# Design review: a nanobody against a Clostridiales LysR-type protein

A lone phenylalanine sat among the glutamates, arginines and small hydrophobic side chains of this largely helical site. It belonged to the target, an HTH lysR-type domain-containing protein from a Clostridiales bacterium. All structures and binding outcomes described here were predicted by computation, not measured.

Target sequence: MYTKVRVTLRNDDCEHEGHGFGRGIELLLAGVERHGSLNRAAKEMGMAYSKAWRIIKQAEEEFHIELLSRDGPHGSTLTEEGRVLFGRYVEMLHAAEQGALAVFDKYYKDIR

The first lead was a nanobody (VHH) of 112 residues: EVQLVESGGGLVQAGGSLRLSCVASGITSSFYYAAWYRQPPGNERDWVATISQGGTNAADSVKGRFTVSRDNAKNTLYLQMNSLEPEDTATYYCWDALLKIWGQGTLVTVSS

Predicted structure:
Amino acid sequence: MYTKVRVTLRNDDCEHEGHGFGRGIELLLAGVERHGSLNRAAKEMGMAYSKAWRIIKQAEEEFHIELLSRDGPHGSTLTEEGRVLFGRYVEMLHAAEQGALAVFDKYYKDIR
Amino acid sequence: EVQLVESGGGLVQAGGSLRLSCVASGITSSFYYAAWYRQPPGNERDWVATISQGGTNAADSVKGRFTVSRDNAKNTLYLQMNSLEPEDTATYYCWDALLKIWGQGTLVTVSS
Repeated sequence: MYTKVRVTLRNDDCEHEGHGFGRGIELLLAGVERHGSLNRAAKEMGMAYSKAWRIIKQAEEEFHIELLSRDGPHGSTLTEEGRVLFGRYVEMLHAAEQGALAVFDKYYKDIR
Repeated sequence: EVQLVESGGGLVQAGGSLRLSCVASGITSSFYYAAWYRQPPGNERDWVATISQGGTNAADSVKGRFTVSRDNAKNTLYLQMNSLEPEDTATYYCWDALLKIWGQGTLVTVSS
């Protein structure tokens, strides 16, 4: 038995049609940081480039920030705002995971 | 290729100090969420300390003795280890949340 946590960051003032900032964008941004390319990040995830671009743009619209800036046809880098939001997301996710584990261990540590 | 490379490990007497470094190469990184872990001989990898935008945190066993810091201009993460004890003997690894990669590790041996 184990616990798994998902966190999605949403903007209160946005229409509820957005998808927020979650695991998918986290992985895409990590891939961009490693490769300098959204296309390569998307390929690494088995995702079409057009879908990856749409996911990023939807989050940028929801949070009113730029997550990526372009460095040519397929070159991309994270913006400073993108890195800040990414870091805050990971911090939130870690805190949530620790909270869930504390409660899980309270009831299920002998089954682990 | 993107890599994290730890350095600064070695043999030190109990009560001594060491500063570990972790350099991100092959890409620019700012260590917005990064951590140090350690693996004692014959044991699992344990969390040591984390740095995020909200500050730093450390495991209770090293709190007050170990300090994590970063230098964004040098793309380097640091772990200052003071008042070293034999139980601090381990291979120390850095990890970057945005890159989602580990370093190769640097061995610290603390003799009594």

Residues are numbered sequentially along each chain, not by an antibody scheme.

## Trial 1: S52->N

The binder's S52, in CDR2, touched target E91 and hydrogen-bonded to it. With S52->N, the binder was predicted to bind far less tightly than the starting design. No reliable arrangement of the complex emerged. The longer amide may not have fitted where the small hydroxyl met the carboxylate.

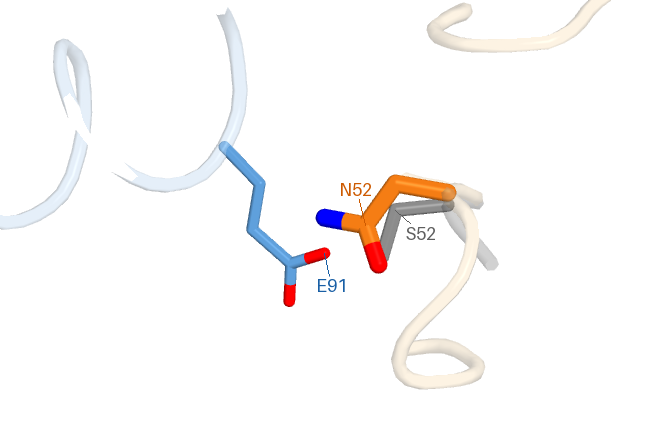
S52->N overlaid on the earlier pose, with the old side chain gray, the new one orange and target E91 blue. Here and below, any dashes link polar atoms that lie close in one sampled model; the text goes by what most predictions agree on, which may be fewer bonds.

## Trial 2: Y32->L/L98->F

In CDR1, Y32 hydrogen-bonded to target E80 and touched R83 and V84, while L98 in CDR3 lay against target E33, L78, R83 and F86. Once Y32->L/L98->F was introduced, the computed verdict was severe impairment. The binder could not be placed with confidence. Losing the hydroxyl, enlarging the leucine or both could have been responsible.

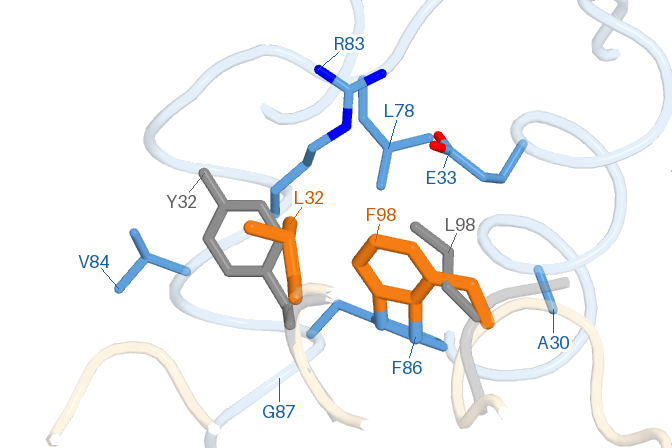
Y32->L/L98->F beside target E33, L78, R83, V84 and F86.

## Trial 3: S52->I/L99->T

Binder S52 bonded to target E91, and L99 in CDR3 touched target E33 while its backbone hydrogen-bonded to R34. The S52->I/L99->T variant showed greatly reduced predicted binding. Its pose was uncertain. Isoleucine could not supply serine's hydrogen bond, but that cost could not be separated from threonine's effect.

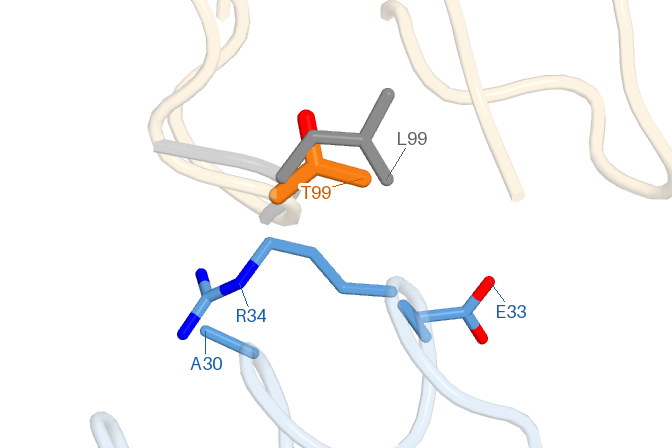
L99->T beside target A30, E33 and R34.

## Trial 4: L98->W

L98->W changed only the binder leucine that rested on target E33, L78, R83 and F86. The prediction was for much weaker binding than the current lead's. No dependable pose was found, perhaps because the indole was too bulky for this space between helices.

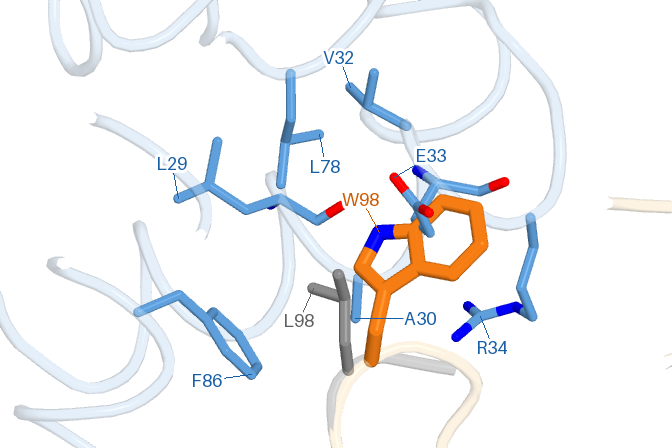
L98->W overlaid on the earlier pose, near target E33, L78 and F86.

## Trial 5: L99->K

L99->K replaced the CDR3 leucine that contacted target E33 and, through its backbone, R34. The modelled complex bound more tightly than the current lead, and the change was carried forward.

K99 kept both contacts. Binder E1 gained a hydrogen bond to target H35, and binder V2 a backbone bond with target R34. Binder I27 moved from target E33 to H35, while Q53 and A97 lost their packing on target V84 and V90, respectively. A positive side chain probably suited the acidic E33 better than leucine had.

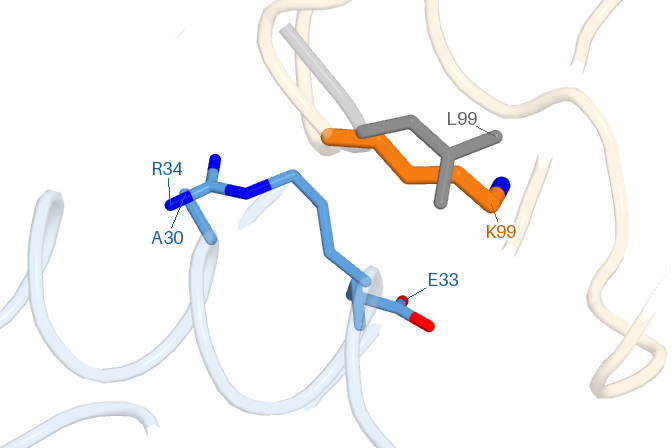
L99->K beside target A30, E33 and R34.

## Trial 6: S52->G/I101->R

Binder S52 still bonded to target E91, and I101 in CDR3 leaned on target R34. With S52->G/I101->R, the binder was expected to hold the target far less tightly.

G52 only grazed E91, and R101 brought a positive charge close to R34. The hydrogen bonds from binder E1 and V2 disappeared, although some packing formed elsewhere. Charge repulsion and the missing hydroxyl were both plausible causes.

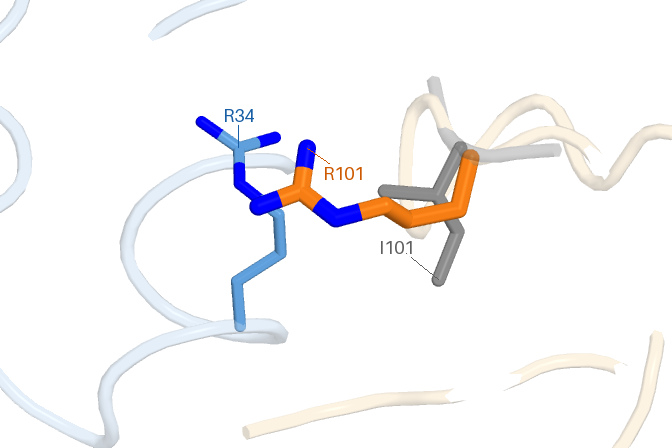
I101->R beside target R34.

## Trial 7: K100->H/I101->D

In CDR3, K100 lay along target E26, L27 and A30 and formed a salt bridge with E26, while binder I101 touched target R34. When K100->H/I101->D was introduced, the predicted result was a large loss of binding. No trustworthy pose remained. A shorter, mostly neutral histidine would probably lose the salt bridge, though aspartate may also have contributed.

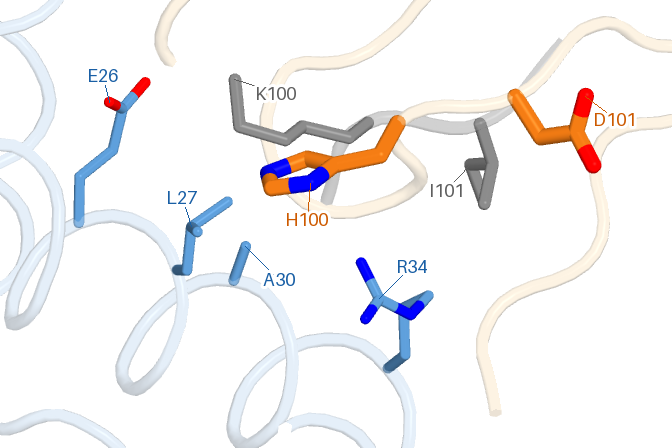
K100->H/I101->D overlaid on the earlier pose, near target E26, L27, A30 and R34.

## Trial 8: Q53->W

Q53 in CDR2 hydrogen-bonded to the backbone of target V84. The Q53->W variant showed essentially unchanged predicted binding and was not kept.

W53 traded that bond for packing against target R83, V84 and G87, and binder T28 gained a bond to the backbone of target E33. The binder lost its V2 and Y32 hydrogen bonds and the I27 contact with target H35. Gains and losses apparently cancelled.

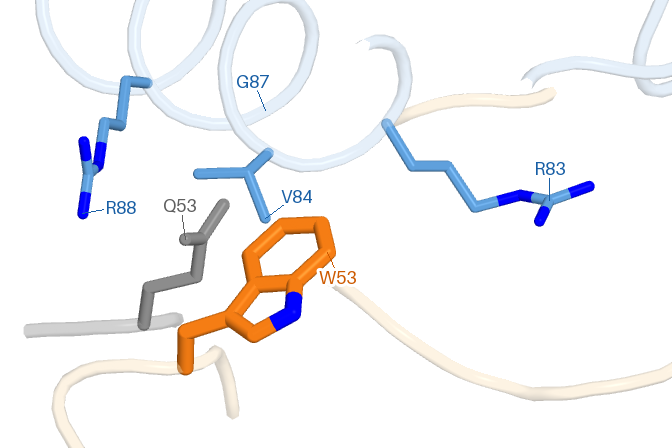
Q53->W beside target R83, V84, G87 and R88.

## Trial 9: Q53->D

Q53->D put an acid in place of the same binder glutamine, the partner of target V84. This complex was computed to bind far less tightly than the current lead. Its geometry was unresolved. Aspartate could neither donate a hydrogen bond to a backbone carbonyl nor offer tryptophan's broad surface, which may explain the difference.

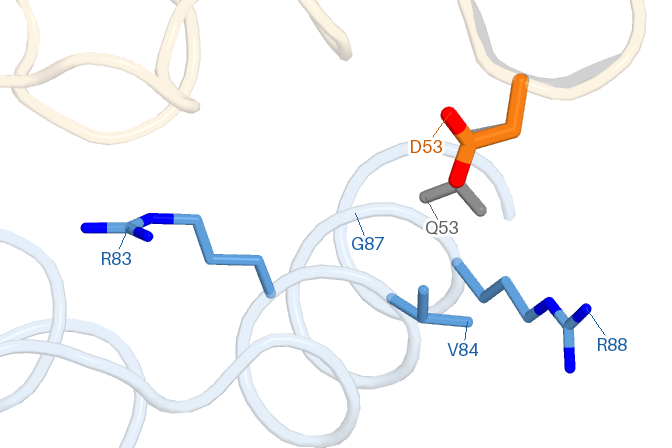
Q53->D overlaid on the earlier pose, near target R83, V84, G87 and R88.

## Trial 10: Y32->F/Q53->R

Binder Y32 and Q53 hydrogen-bonded to target E80 and the V84 backbone, respectively. With Y32->F/Q53->R, the modelled binder held on far less tightly. It found no convincing placement. Phenylalanine lacked the bonding hydroxyl, and arginine added positive charge near target R83 and R88, so either might have hurt.

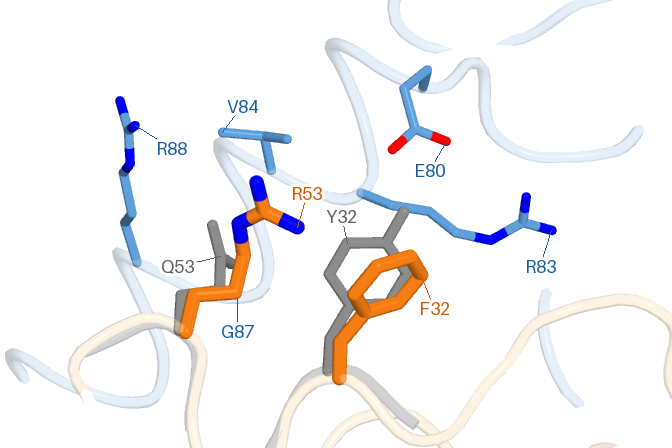
Y32->F/Q53->R overlaid on the earlier pose, near target E80, R83, V84 and R88.

## Trial 11: K100->Q

Binder K100 paired with target E26 and stretched across L27 and A30. When K100->Q was introduced alone, the computed verdict was heavy impairment. The new contacts could not be read reliably. Since glutamine retained some length but no charge, the salt bridge was probably important.

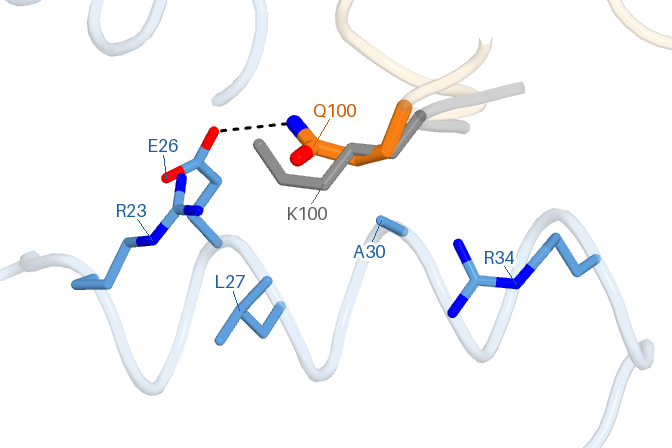
K100->Q beside target R23, E26, L27 and A30.

## Trial 12: L98->R

In the current lead, binder L98 sat against target F86, G87 and V90. The L98->R variant showed sharply reduced binding in the prediction. No credible pose resulted, plausibly because a long, charged side chain was costly to bury against this nonpolar patch.

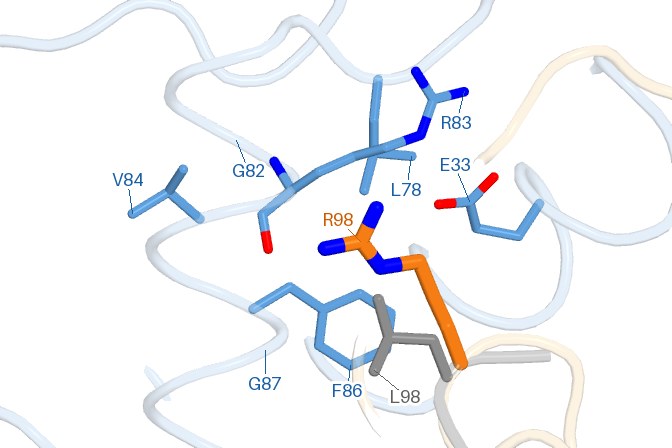
L98->R overlaid on the earlier pose, near target R83, F86 and G87.

## Trial 13: K99->M

K99->M replaced the binder lysine that touched target E33 and bonded through its backbone to R34. Binding was predicted to fall far below the current lead's. The pose was indeterminate. Methionine was similarly long and flexible but neutral, suggesting that lysine's advantage lay in its charge.

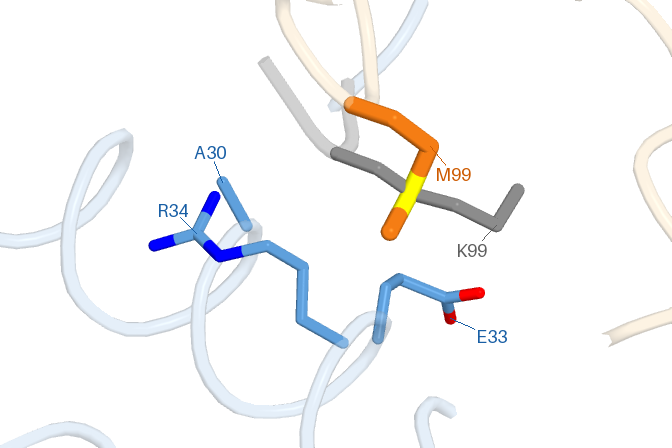
K99->M beside target A30, E33 and R34.

## Trial 14: K99->H

K99->H placed a ring at the same binder position, next to target E33 and R34. The complex was expected to bind much less tightly than the current lead. Again no firm pose emerged. Histidine probably lacked both the reach and the steady positive charge to complement E33.

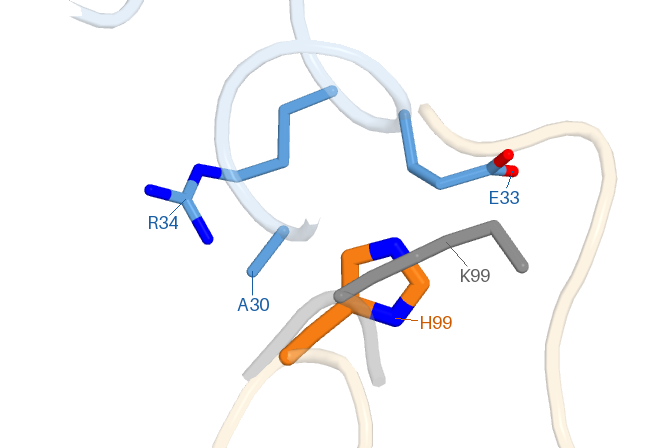
K99->H beside target A30, E33 and R34.

## Trial 15: S30->G/Y33->F

In CDR1, S30 had no consistent target contact, whereas Y33 rested on target V90, E91 and H94. With S30->G/Y33->F, the binder was predicted to bind more tightly, and both changes joined the current lead.

F33 retained the same partners. Binder S29 gained packing and a hydrogen bond with target R83, and binder S52 regained packing on target E91, while I27 left target H35. Glycine may have let the loop settle, or phenylalanine may have better suited V90, but neither change was tested alone.

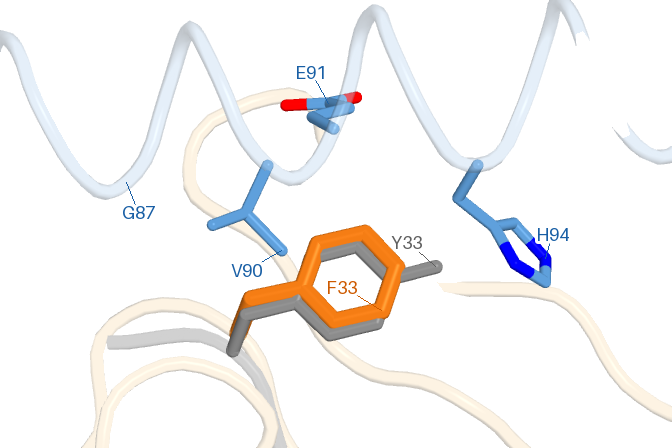
Y33->F beside target G87, V90, E91 and H94.

## Trial 16: A97->G

A97 in CDR3 only brushed target V90. Once A97->G was introduced, the computed verdict was a large improvement, and this variant became the current lead.

G97 was likewise scarcely in contact, and the differences lay elsewhere. In the binder's framework, Y37 gained a hydrogen bond to target H94, and W47 settled against that histidine. Binder Y32 added packing on target E80, while L98 lost its contact with target V90. Removing the methyl group may have let the loop adjust and the framework approach the helix.

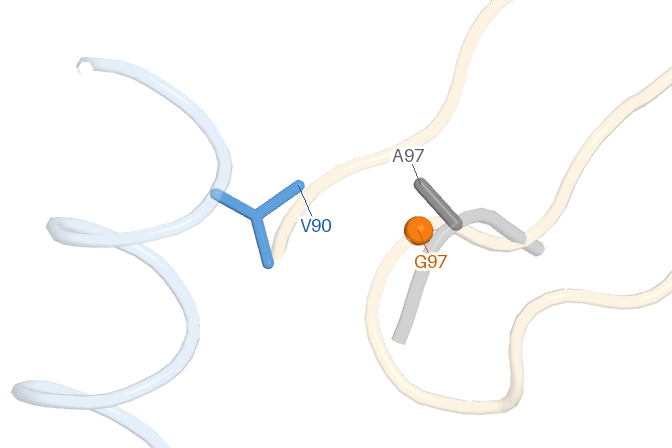
A97->G beside target V90.

## Trial 17: G97->T

Binder G97 made only glancing contact with target V90. The G97->T variant showed much poorer predicted binding.

Both T97 and L98 now pressed on V90, and binder V2 gained a backbone bond with target R34, but Y37 and W47 lost their contacts with target H94. Added bulk seemed to buy local packing at the price of holding the framework away.

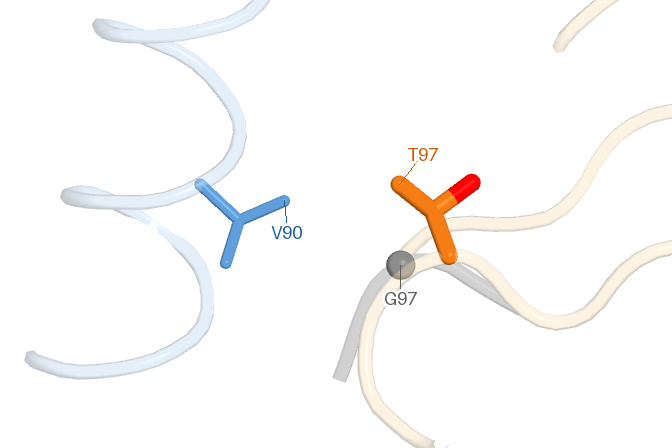
G97->T beside target V90.

## Trial 18: L98->I

L98->I swapped the binder leucine, by then against target R83 and F86, for its isomer. The prediction was weaker binding than the current lead's.

I98 kept target F86 but touched E33 instead of R83. Branching nearer the backbone probably fitted less well, although the penalty was milder than those of tryptophan and arginine.

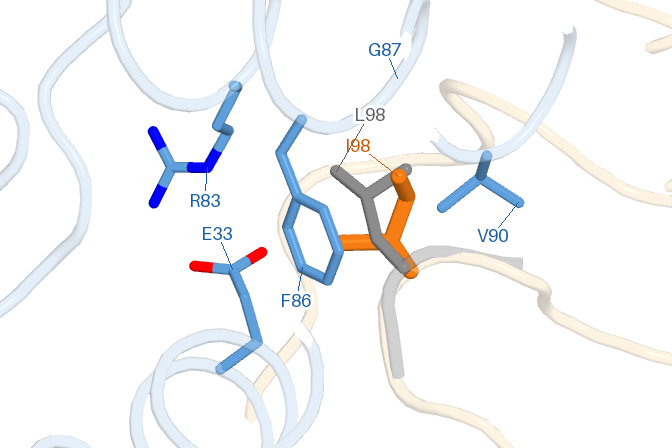
L98->I beside target E33, R83 and F86.

## Trial 19: F33->E

F33->E replaced the CDR1 ring that covered target V90, E91 and H94. The modelled complex bound far less tightly than the current lead. No clear binding mode survived. Glutamate probably gave up the ring's packing while bringing negative charge toward target E91.

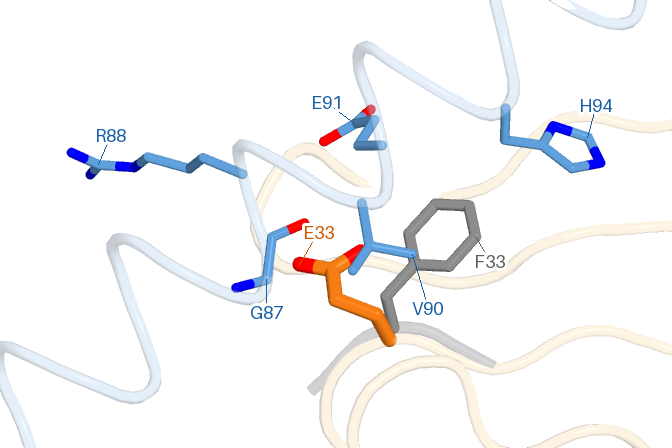
F33->E overlaid on the earlier pose, near target V90, E91 and H94.

## The final design and what the target wants

The best design was the lead from trial 16, carrying S30->G/Y33->F/A97->G/L99->K: EVQLVESGGGLVQAGGSLRLSCVASGITSGFYFAAWYRQPPGNERDWVATISQGGTNAADSVKGRFTVSRDNAKNTLYLQMNSLEPEDTATYYCWDGLKKIWGQGTLVTVSS

It was predicted to bind far better than the start, with a confidently modelled interface that included salt bridges from binder K99 to target E33 and from binder E1 to target R40.

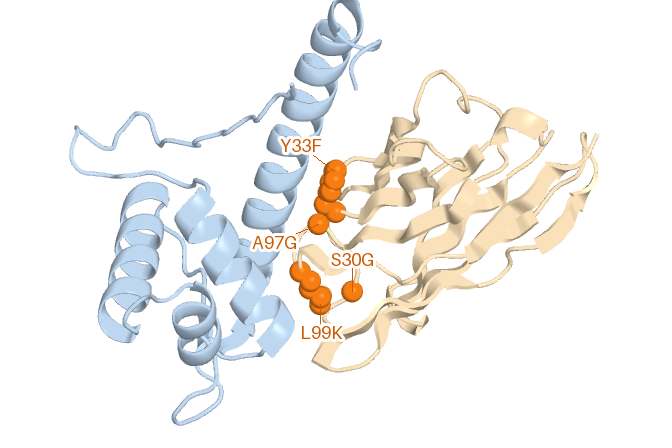
The final complex, with the target pale blue, the binder pale orange and side chains that differ from the start as orange spheres.

In CDR3, the predictions favored leucine at 98 against target F86, followed by lysines at 99 and 100 facing target E33 and E26. They also favored glycine at 97, which apparently let framework Y37 and W47 reach target H94.

Elsewhere in the binder, they favored an aromatic ring at 33 over target V90 and serine at 52 bonding to target E91. Position 53 accepted glutamine or tryptophan beside target V84. Binder G30, Y32 and I101 belonged to the preferred design too, although the evidence for them came only from paired changes.

The predictions disfavored bulk at 97, a larger, charged or differently branched residue at 98, loss of either lysine's charge, and acids at 33 or 53.